Engineer: The target is magnesium-dependent phosphatase 1 from Sar: MAVPKLVVFDLDACCWYPEMYMLRRGAPFRPTADPNVLQSSGKEAVRLLGNVRNIWKELHSDERFAGTRVGVASRCDEPAWGRECLQKFMVQEGVSMWDVAEDGQLVEIYKSSKQQHFKRLSEKTGIAFEDMLFFDDDPYNIQDVSRLGVTCVETPEGVTKEAWEEGAPMVRRTGPDHRLQVRATRRRGEKKKALTAALTA

The starting nanobody, numbered sequentially along its chain, is: QVQLVESGGGLVRTGGSLRLSCAASGSSSRINAVKWYRQAPGLQREWIATIADPEFKVYASSVEGRFTGSRENEETVYLYLNNLEPEDTAVYYCEVYIKRSLEKYWGQGTQVTVSS

Co-folded model of the target and the binder:
């Protein structure tokens, strides 16, 4: 199975928590001593979930992914805050999540069915849906987008190392076999508890 | 389709308590987040609390320690107002966010009056 040509991420409750609409005052966001954490203007911590920072760094810098592009498909209610967080979360020195998403060219944030996000990403990149990998915490979005032929991974605890490994089978591939791997869904009932434990520890 | 009603306001004396209710009705309505606001006469509307699922509760400094939000069920959230002061006199509103539809709903407000 080949390395995906485009990896697409949801944002709220997938890459970070809390969700943007939960913040009293979002912008401006400020970096903190922890590169996984921004502080909102309302003094609320916005934290990258799971292994997101390392995964985005790997997608940017690892030669295995030299042909892989990175995009965002979000229905975020506060798109300006979502964009600012992407611009301010650094995956490595001098490189933001916004930079990894091609200086924001592959960032789609607006209220619609996510099929529209994917149609625009395909139009912009020329990449077929079958060559895309998608991570989202919301099973409705997973179901909706999978109908296009996009390989989808549900992330009820955000993009953990385990979720990434389920969705990026090329990191475990050996030899010339390029078959796509079957994706498993996570248990939905544990999502909120897992996020709370991660955020309070 | 989704209808939102605040209730539980009234007249109380300084030091008193009230329980406000934010209730959504309409089939399959699930509250994902509630923001509480208040507006005193002649002033701008003030955010006072965000209550989202059991793990995210944030309060304005003016009410922290006195006001507590809790979910009663999927369609109702309470705000407990304790140790009320005359400056808490306002119309209280809840804004309900339904993540599935990405829609926000407001109620008409409930009056809280705190007498000295």
């Amino acid at each position: 199975m080949a390395v995906p040509k485009l990896v697409v991420f949801d944002l709220d409750a997938c890459c970070w928590y809390p969700e943007m609409y939960m913040l009293r005052r979002g912008a401006p966001f400020r970096p903190t001593a922890d590169p996984n954490v921004l502080q909102s203007s309302g003094k609320e911590a916005v934290r990258l979930l799971g292994n997101v920072r390392n995964i985005w760094k790997e997608l940017h810098s690892d030669e295995r992914f030299a042909g892989t592009r990175v995009g965002v498909a979000s229905r975020c209610d506060e798109p300006a805050w979502g964009r600012e967080c992407l611009q301010k979360f650094m995956v490595q020195e001098g490189v933001s999540m916004w930079d990894v998403a091609e200086d924001g060219q592959l960032v789609e944030i607006y209220k619609s069915s996510k099929q529209q996000h994917f149609k625009r990403l395909s139009e912009k990149t020329g990449i077929a849906f079958e060559d895309m990998l998608f991570f989202d915490d919301d099973p409705y979005n997973i179901q909706d987008v999978s109908r296009l032929g996009v390989t989808c991974v549900e992330t009820p605890e955000g993009v953990t190392k385990e979720a990434w490994e389920e969705g990026a089978p090329m990191v475990r591939r050996t030899g010339p076999d390029h078959r796509l791997q079957v994706r498993a869904t996570r248990r939905r009932g544990e999502k909120k508890k897992a996020l709370t434990a991660a955020l309070t520890a | 389709q989704v209808q939102l009603v605040e209730s539980g306001g009234g007249l109380v004396r300084t030091g008193g308590s009230l329980r406000l209710s934010c209730a959504a009705s309409g089939s399959s309505s699930r509250i994902n987040a509630v923001k509480w606001y208040r507006q005193a006469p002649g002033l701008q509307r003030e955010w006072i609390a965000t209550i989202a699922d059991p793990e995210f509760k944030v309060y304005a400094s003016s009410v922290e320690g006195r006001f507590t939000g809790s979910r009663e069920n999927e369609e109702t959230v309470y705000l407990y107002l304790n140790n009320l002061e005359p400056e808490d006199t306002a119309v209280y509103y809840c804004e309900v966010y339904i993540k599935r539809s990405l829609e926000k709903y407001w109620g008409q407000g409930t009056q809280v009056t705190v007498s000295s």

Analyst: Every structure and outcome here is a computational prediction, not a laboratory measurement.

Engineer: What happens when the first step gives the binder p.Asn32Tyr, p.Ala33Gly and p.Lys99Arg?

Analyst: Predicted affinity decreases sharply. Originally, binder Ala33 rests against target Tyr21, which Asn32 grazes, and Lys99 forms salt bridges with target Glu19 and Asp137. The variant cannot be placed reliably, and no single mutation can be blamed.

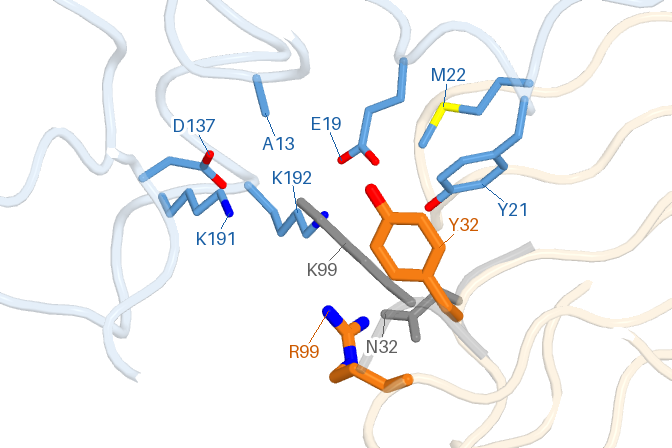
Mutations p.Asn32Tyr and p.Lys99Arg are overlaid on the earlier pose, with old side chains gray, new ones orange, and target residues including Glu19, Tyr21 and Asp137 blue. Here and below, any dashes link polar atoms that lie close in one sampled model; the text counts only contacts that most of the models share.

Engineer: Back on the starting design, what about p.Phe56Tyr in CDR2?

Analyst: It is predicted to boost binding and becomes the best design so far. Phenylalanine lies against target Pro18, Met22 and Glu44. Tyrosine keeps Pro18 and Met22, reaches Tyr17 and Leu199, and hydrogen-bonds to Glu44. The added hydroxyl probably suits that carboxylate while the ring still covers the nonpolar patch.

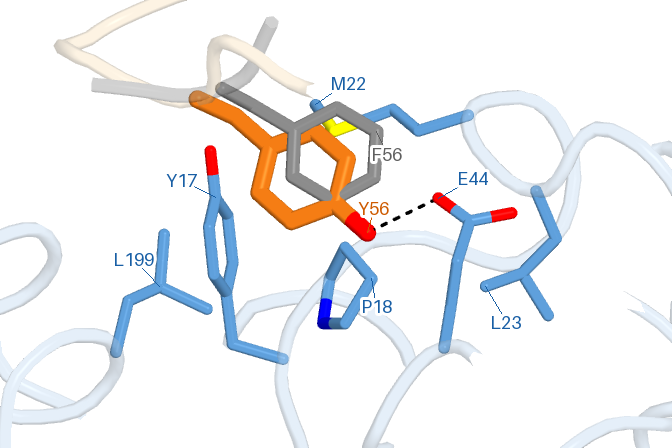
Mutation p.Phe56Tyr is shown with target Tyr17, Pro18, Met22, Glu44 and Leu199.

Engineer: With Tyr56 kept, how does p.Lys104Phe in CDR3 fare?

Analyst: Predicted affinity is about unchanged, so lysine stays. Its salt bridges to target Asp77 and Glu78 give way to ring contacts with Tyr21 and Asp77. Binder Tyr97 also gains a hydrogen bond to Asp77, while Asn32 loses its packing against Tyr21. The gains and losses may cancel.

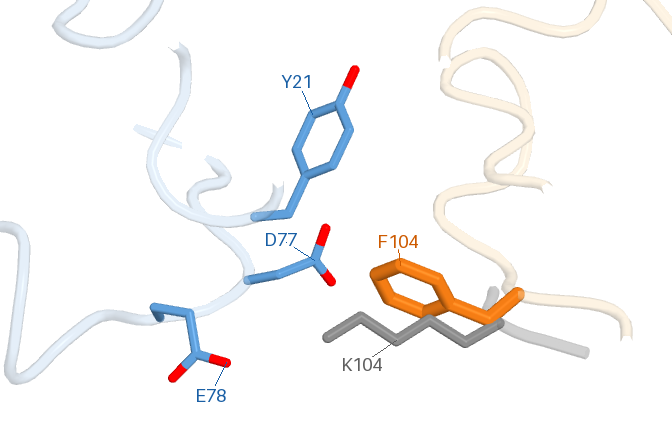
Mutation p.Lys104Phe appears beside target Tyr21, Asp77 and Glu78.

Engineer: And p.Asn32Gln in CDR1?

Analyst: It underperforms badly in silico. Binder Asn32 sits against target Tyr21, and the glutamine variant has no dependable pose. The amide is the same but the chain is one carbon longer, which suggests a tight limit on size or geometry.

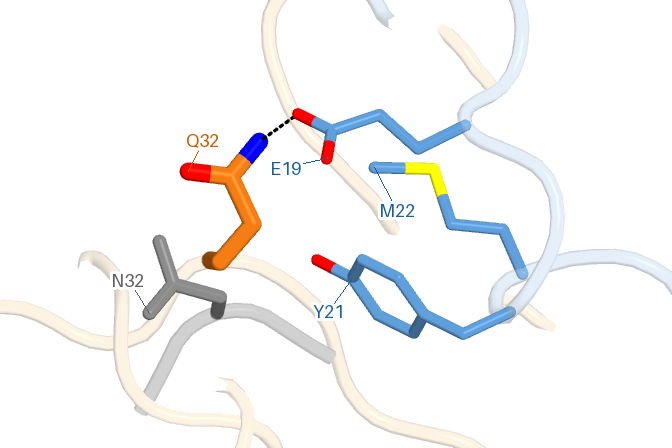
Target Glu19, Tyr21 and Met22 are drawn around p.Asn32Gln.

Engineer: What does the step combining p.Ala52Phe, p.Tyr56Leu and p.Val58Arg do?

Analyst: It is predicted to diminish binding greatly. Beforehand, binder Ala52 contacts target Met22, and Val58 just brushes Glu44. The new contacts are uncertain, but leucine cannot supply Tyr56's hydrogen bond, and the two larger side chains might crowd the interface.

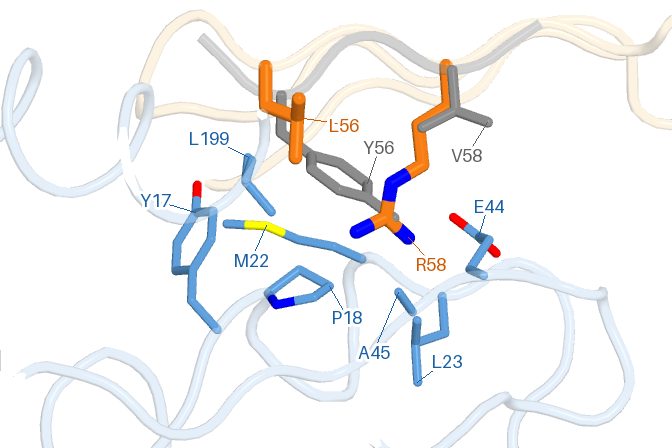
Mutations p.Tyr56Leu and p.Val58Arg are laid onto the earlier pose near target Pro18, Met22 and Glu44.

Engineer: How about p.Ala33Leu, p.Pro54Val and p.Tyr56Leu?

Analyst: Predicted affinity decreases steeply, and no convincing complex emerges. All three original residues touch the target, with binder Pro54 nestled against target Tyr17, Lys192 and Leu195. Crowding at position 33, a looser loop without proline, or the missing tyrosine ring could each contribute.

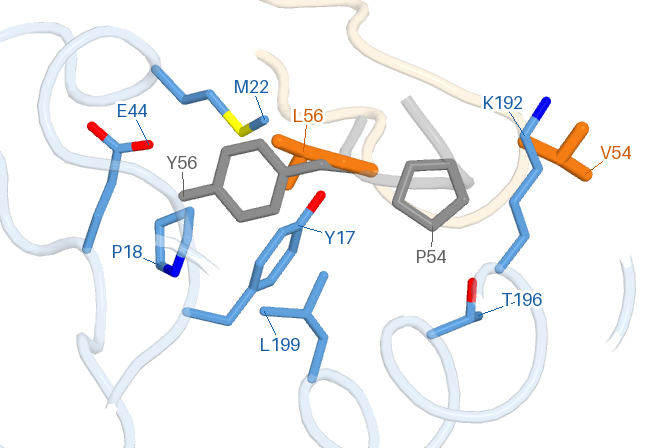
Mutations p.Tyr56Leu and p.Pro54Val are superimposed on the earlier pose beside target Tyr17, Met22, Glu44 and Lys192.

Engineer: What comes of p.Ser28Phe, p.Asn32Asp and p.Tyr56Phe?

Analyst: That variant underperforms the best design so far in silico. Binder position 28 has no stable target contact either way, and Asp32 only skims target Tyr21. Phe56 gives up target Tyr17 and the Glu44 hydrogen bond. That fits the earlier advantage of tyrosine, though the other mutations may matter too.

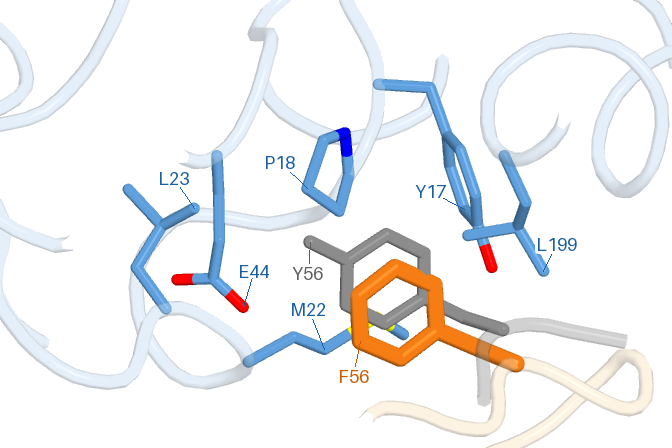
Mutation p.Tyr56Phe is seen among target Tyr17, Pro18, Met22, Glu44 and Leu199.

Engineer: What does p.Lys99Ile do in CDR3?

Analyst: It is predicted to diminish binding severely. Binder Lys99 lies against target Glu19 and Tyr21 and pairs its charge with Glu19. With isoleucine, the binder has no reliable placement. A shorter, branched, neutral side chain cannot make that salt bridge, which is the likely cost.

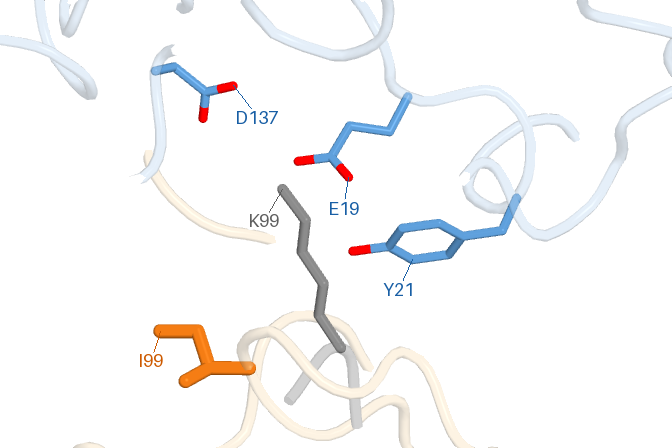
Mutation p.Lys99Ile is shown near target Glu19, Tyr21 and Asp137.

Engineer: And p.Arg30Ser, p.Tyr97Phe and p.Lys99His together?

Analyst: There is a large decrease in predicted affinity, with the pose left uncertain. Binder Arg30 has no persistent target contact beforehand, while Tyr97 leans on target Tyr21 and Asp77. Histidine is shorter than lysine and mostly neutral, so losing the Glu19 pairing is a plausible cause, though this step does not isolate it.

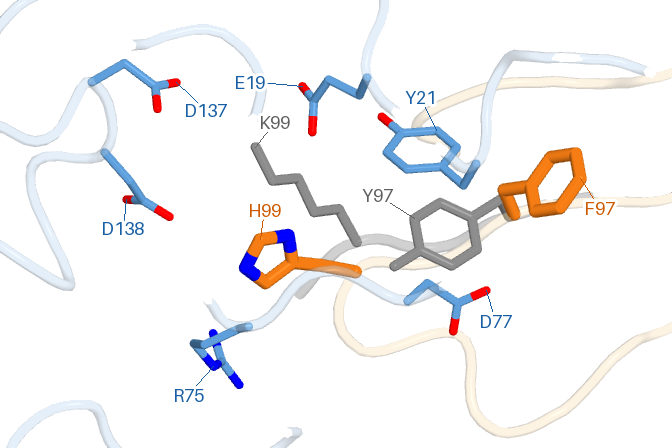
Mutations p.Lys99His and p.Tyr97Phe are overlaid on the earlier pose with target Glu19, Tyr21, Asp77 and Asp137.

Engineer: How does p.Lys35Leu compare?

Analyst: It underperforms by a wide margin in silico. Binder Lys35 hydrogen-bonds to the backbone of target Tyr21 and Leu23, whereas leucine only grazes Tyr21 and Arg24. Binder Pro54 also loses target Leu195. This stretch of backbone seems to need a long hydrogen-bond donor, which a hydrocarbon cannot replace.

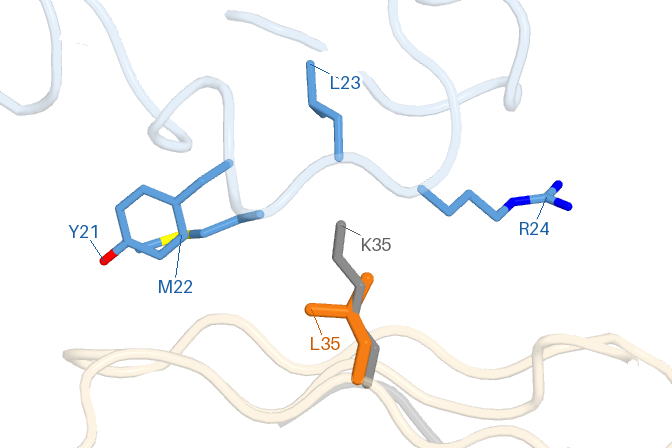
Target Tyr21, Met22, Leu23 and Arg24 are drawn beside p.Lys35Leu.

Engineer: What about p.Ala33Phe, p.Pro54Val and p.Val58Asn?

Analyst: Together they are predicted to diminish binding strongly. Binder Phe33 touches target Tyr21 and Met22, and Asn58 gains a hydrogen bond to Glu44, but Val54 keeps none of proline's contacts. Binder Asn32 also loses its packing against Tyr21, Lys35 its bond to target Leu23, and Asp53 its backbone bond to target Tyr17. The new contacts may come at the expense of the surrounding fit.

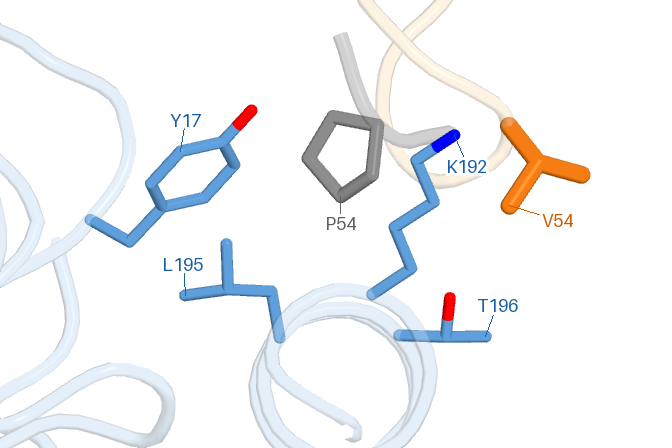
Mutation p.Pro54Val appears with target Tyr17, Lys192, Leu195 and Thr196.

Engineer: What happens with p.Lys104Arg?

Analyst: Predicted affinity increases, and Arg104 joins Tyr56 in the best design so far. Lysine and arginine both form salt bridges with target Asp77 and Glu78, so the partners alone do not explain the gain. Arginine's broad guanidinium group may span the neighboring acids better.

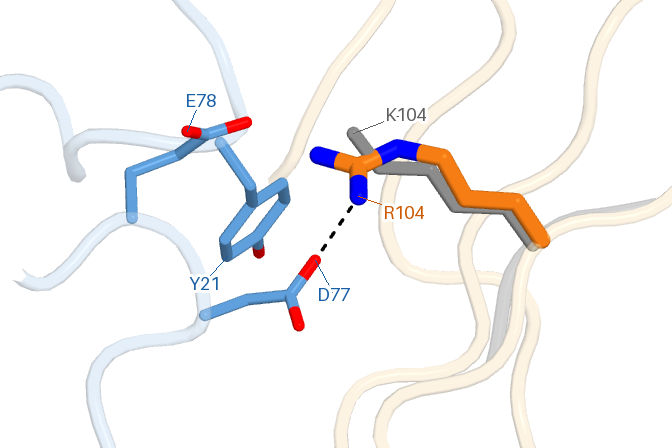
Mutation p.Lys104Arg is shown with target Tyr21, Asp77 and Glu78.

Engineer: On that background, how does p.Glu55Leu fare?

Analyst: It performs about the same in silico and is not kept. Binder Glu55 scarcely reaches target Thr196, while leucine settles against Lys192. That added packing apparently contributes little.

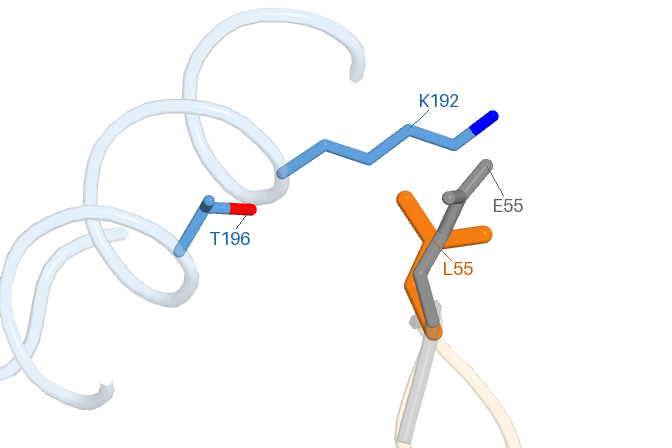
Target Lys192 and Thr196 are drawn next to p.Glu55Leu.

Engineer: And the step with p.Val58Thr, p.Tyr97Phe and p.Ser101Leu?

Analyst: It outperforms the best design so far in silico, so all three carry forward. The contacts do not explain why: binder position 58 still brushes target Glu44, 97 still rests against Tyr21 and Asp77, and 101 has no stable target contact. None earns individual credit, though the hydroxyl at 97 looks dispensable here.

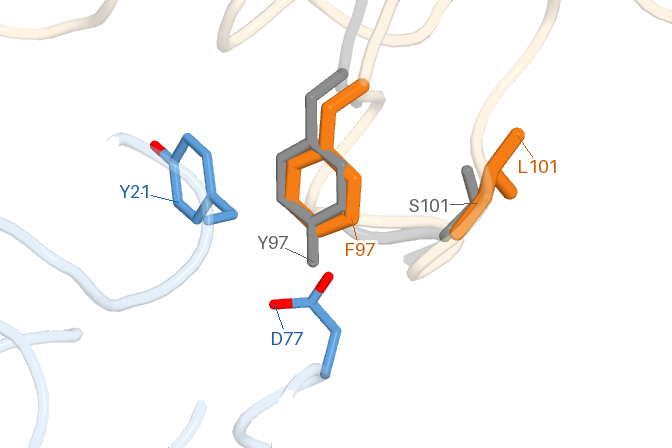
Mutations p.Tyr97Phe and p.Ser101Leu appear with target Tyr21 and Asp77.

Engineer: What follows from p.Ala33Trp, p.Thr50Phe and p.Pro54Lys?

Analyst: Predicted affinity decreases greatly, without a trustworthy pose. Large rings replace binder Ala33, against target Tyr21, and Thr50, at the edge of Met22, so crowding is possible. Lysine at 54 also removes proline's rigidity and might repel target Lys192.

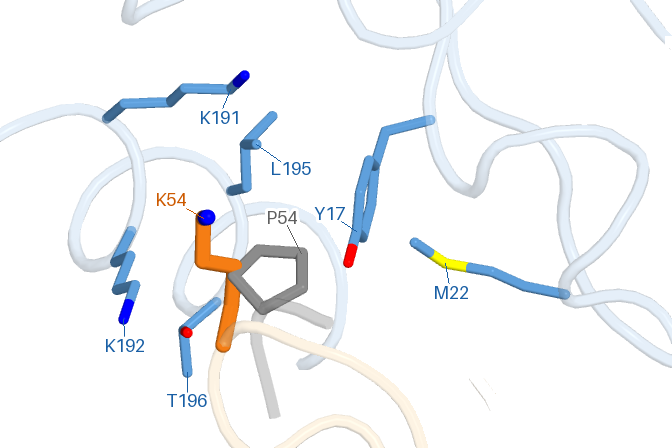
Mutation p.Pro54Lys is laid onto the earlier pose near target Tyr17, Lys191, Lys192 and Leu195.

Engineer: How do p.Asn32Ile, p.Tyr56Lys and p.Leu102Gln do?

Analyst: They underperform heavily in silico, although many contacts survive. Binder Ile32 still meets target Tyr21, and Gln102 keeps leucine's packing against Arg75 and Lys111 and its backbone bond to Lys111. Binder Lys56 trades the Glu44 hydrogen bond for a salt bridge and loses target Leu199, while Lys99 gains a salt bridge to target Asp137. The extra charge pairs may not offset a poorer fit.

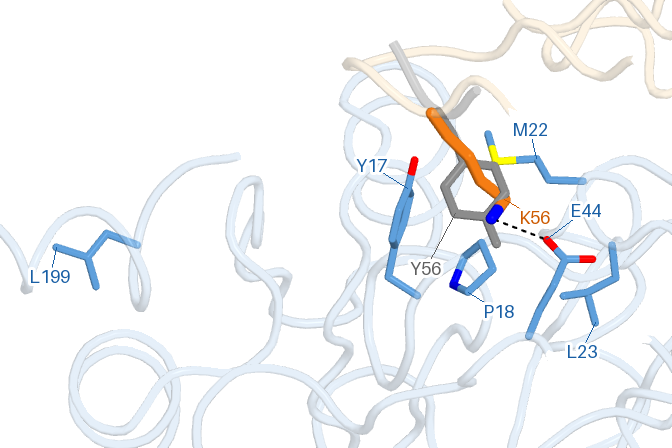
Mutation p.Tyr56Lys is seen among target Pro18, Met22, Glu44 and Leu199.

Engineer: What about p.Asn32Ile alone?

Analyst: It is predicted to diminish binding sharply, so it could account for much of the previous loss. Asparagine's packing against target Tyr21 becomes glancing contact with Tyr21 and Met22, although binder Lys35 gains contact with Met22. A branched, nonpolar side chain apparently fits this spot poorly.

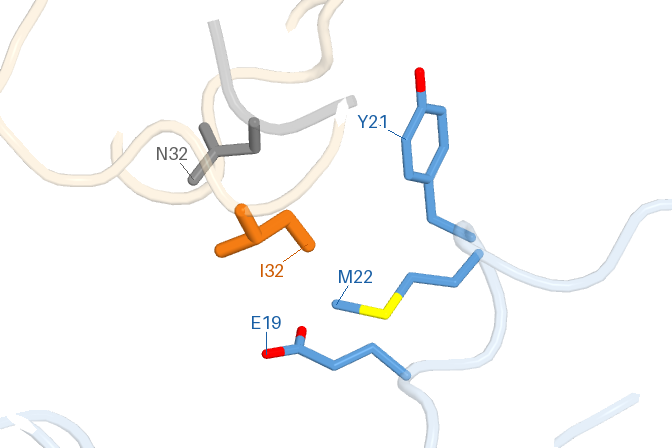
Target Glu19, Tyr21 and Met22 are drawn around p.Asn32Ile.

Engineer: Which design is best overall?

Analyst: The one carrying p.Phe56Tyr, p.Val58Thr, p.Tyr97Phe, p.Ser101Leu and p.Lys104Arg. It far outperforms the start in silico, with a confidently predicted interface. Its sequence is: QVQLVESGGGLVRTGGSLRLSCAASGSSSRINAVKWYRQAPGLQREWIATIADPEYKTYASSVEGRFTGSRENEETVYLYLNNLEPEDTAVYYCEVFIKRLLERYWGQGTQVTVSS

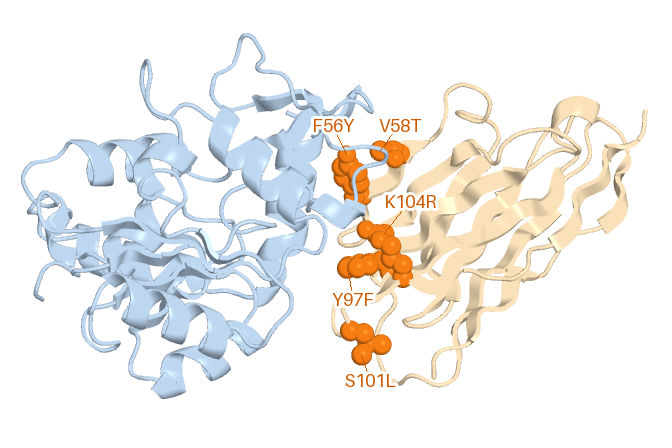
The final complex shows the target in pale blue and the binder in pale orange, with side chains that differ from the start as orange spheres.

Engineer: So what does this target want from a binder?

Analyst: The predictions favor a close fit around target Tyr21 and Met22, supported by well-placed polar groups. On the binder, that means Asn32 against Tyr21, Lys35 bonding to the target backbone, and Lys99 paired with target Glu19. They prefer tyrosine at 56, covering the nonpolar patch while bonding to target Glu44, and arginine at 104, facing target Asp77 and Glu78. Binder Ala33, Pro54, Leu102 and an aromatic ring at 97 also line the interface, though they change only in combinations, so their requirements are less certain.

The predictions disfavor glutamine or isoleucine at 32 and aliphatic replacements for the lysines at 35 and 99. More tentatively, they argue against bulk at 33, 50 and 52, and against losing the ring at 56. Extra contacts alone do not guarantee higher predicted affinity.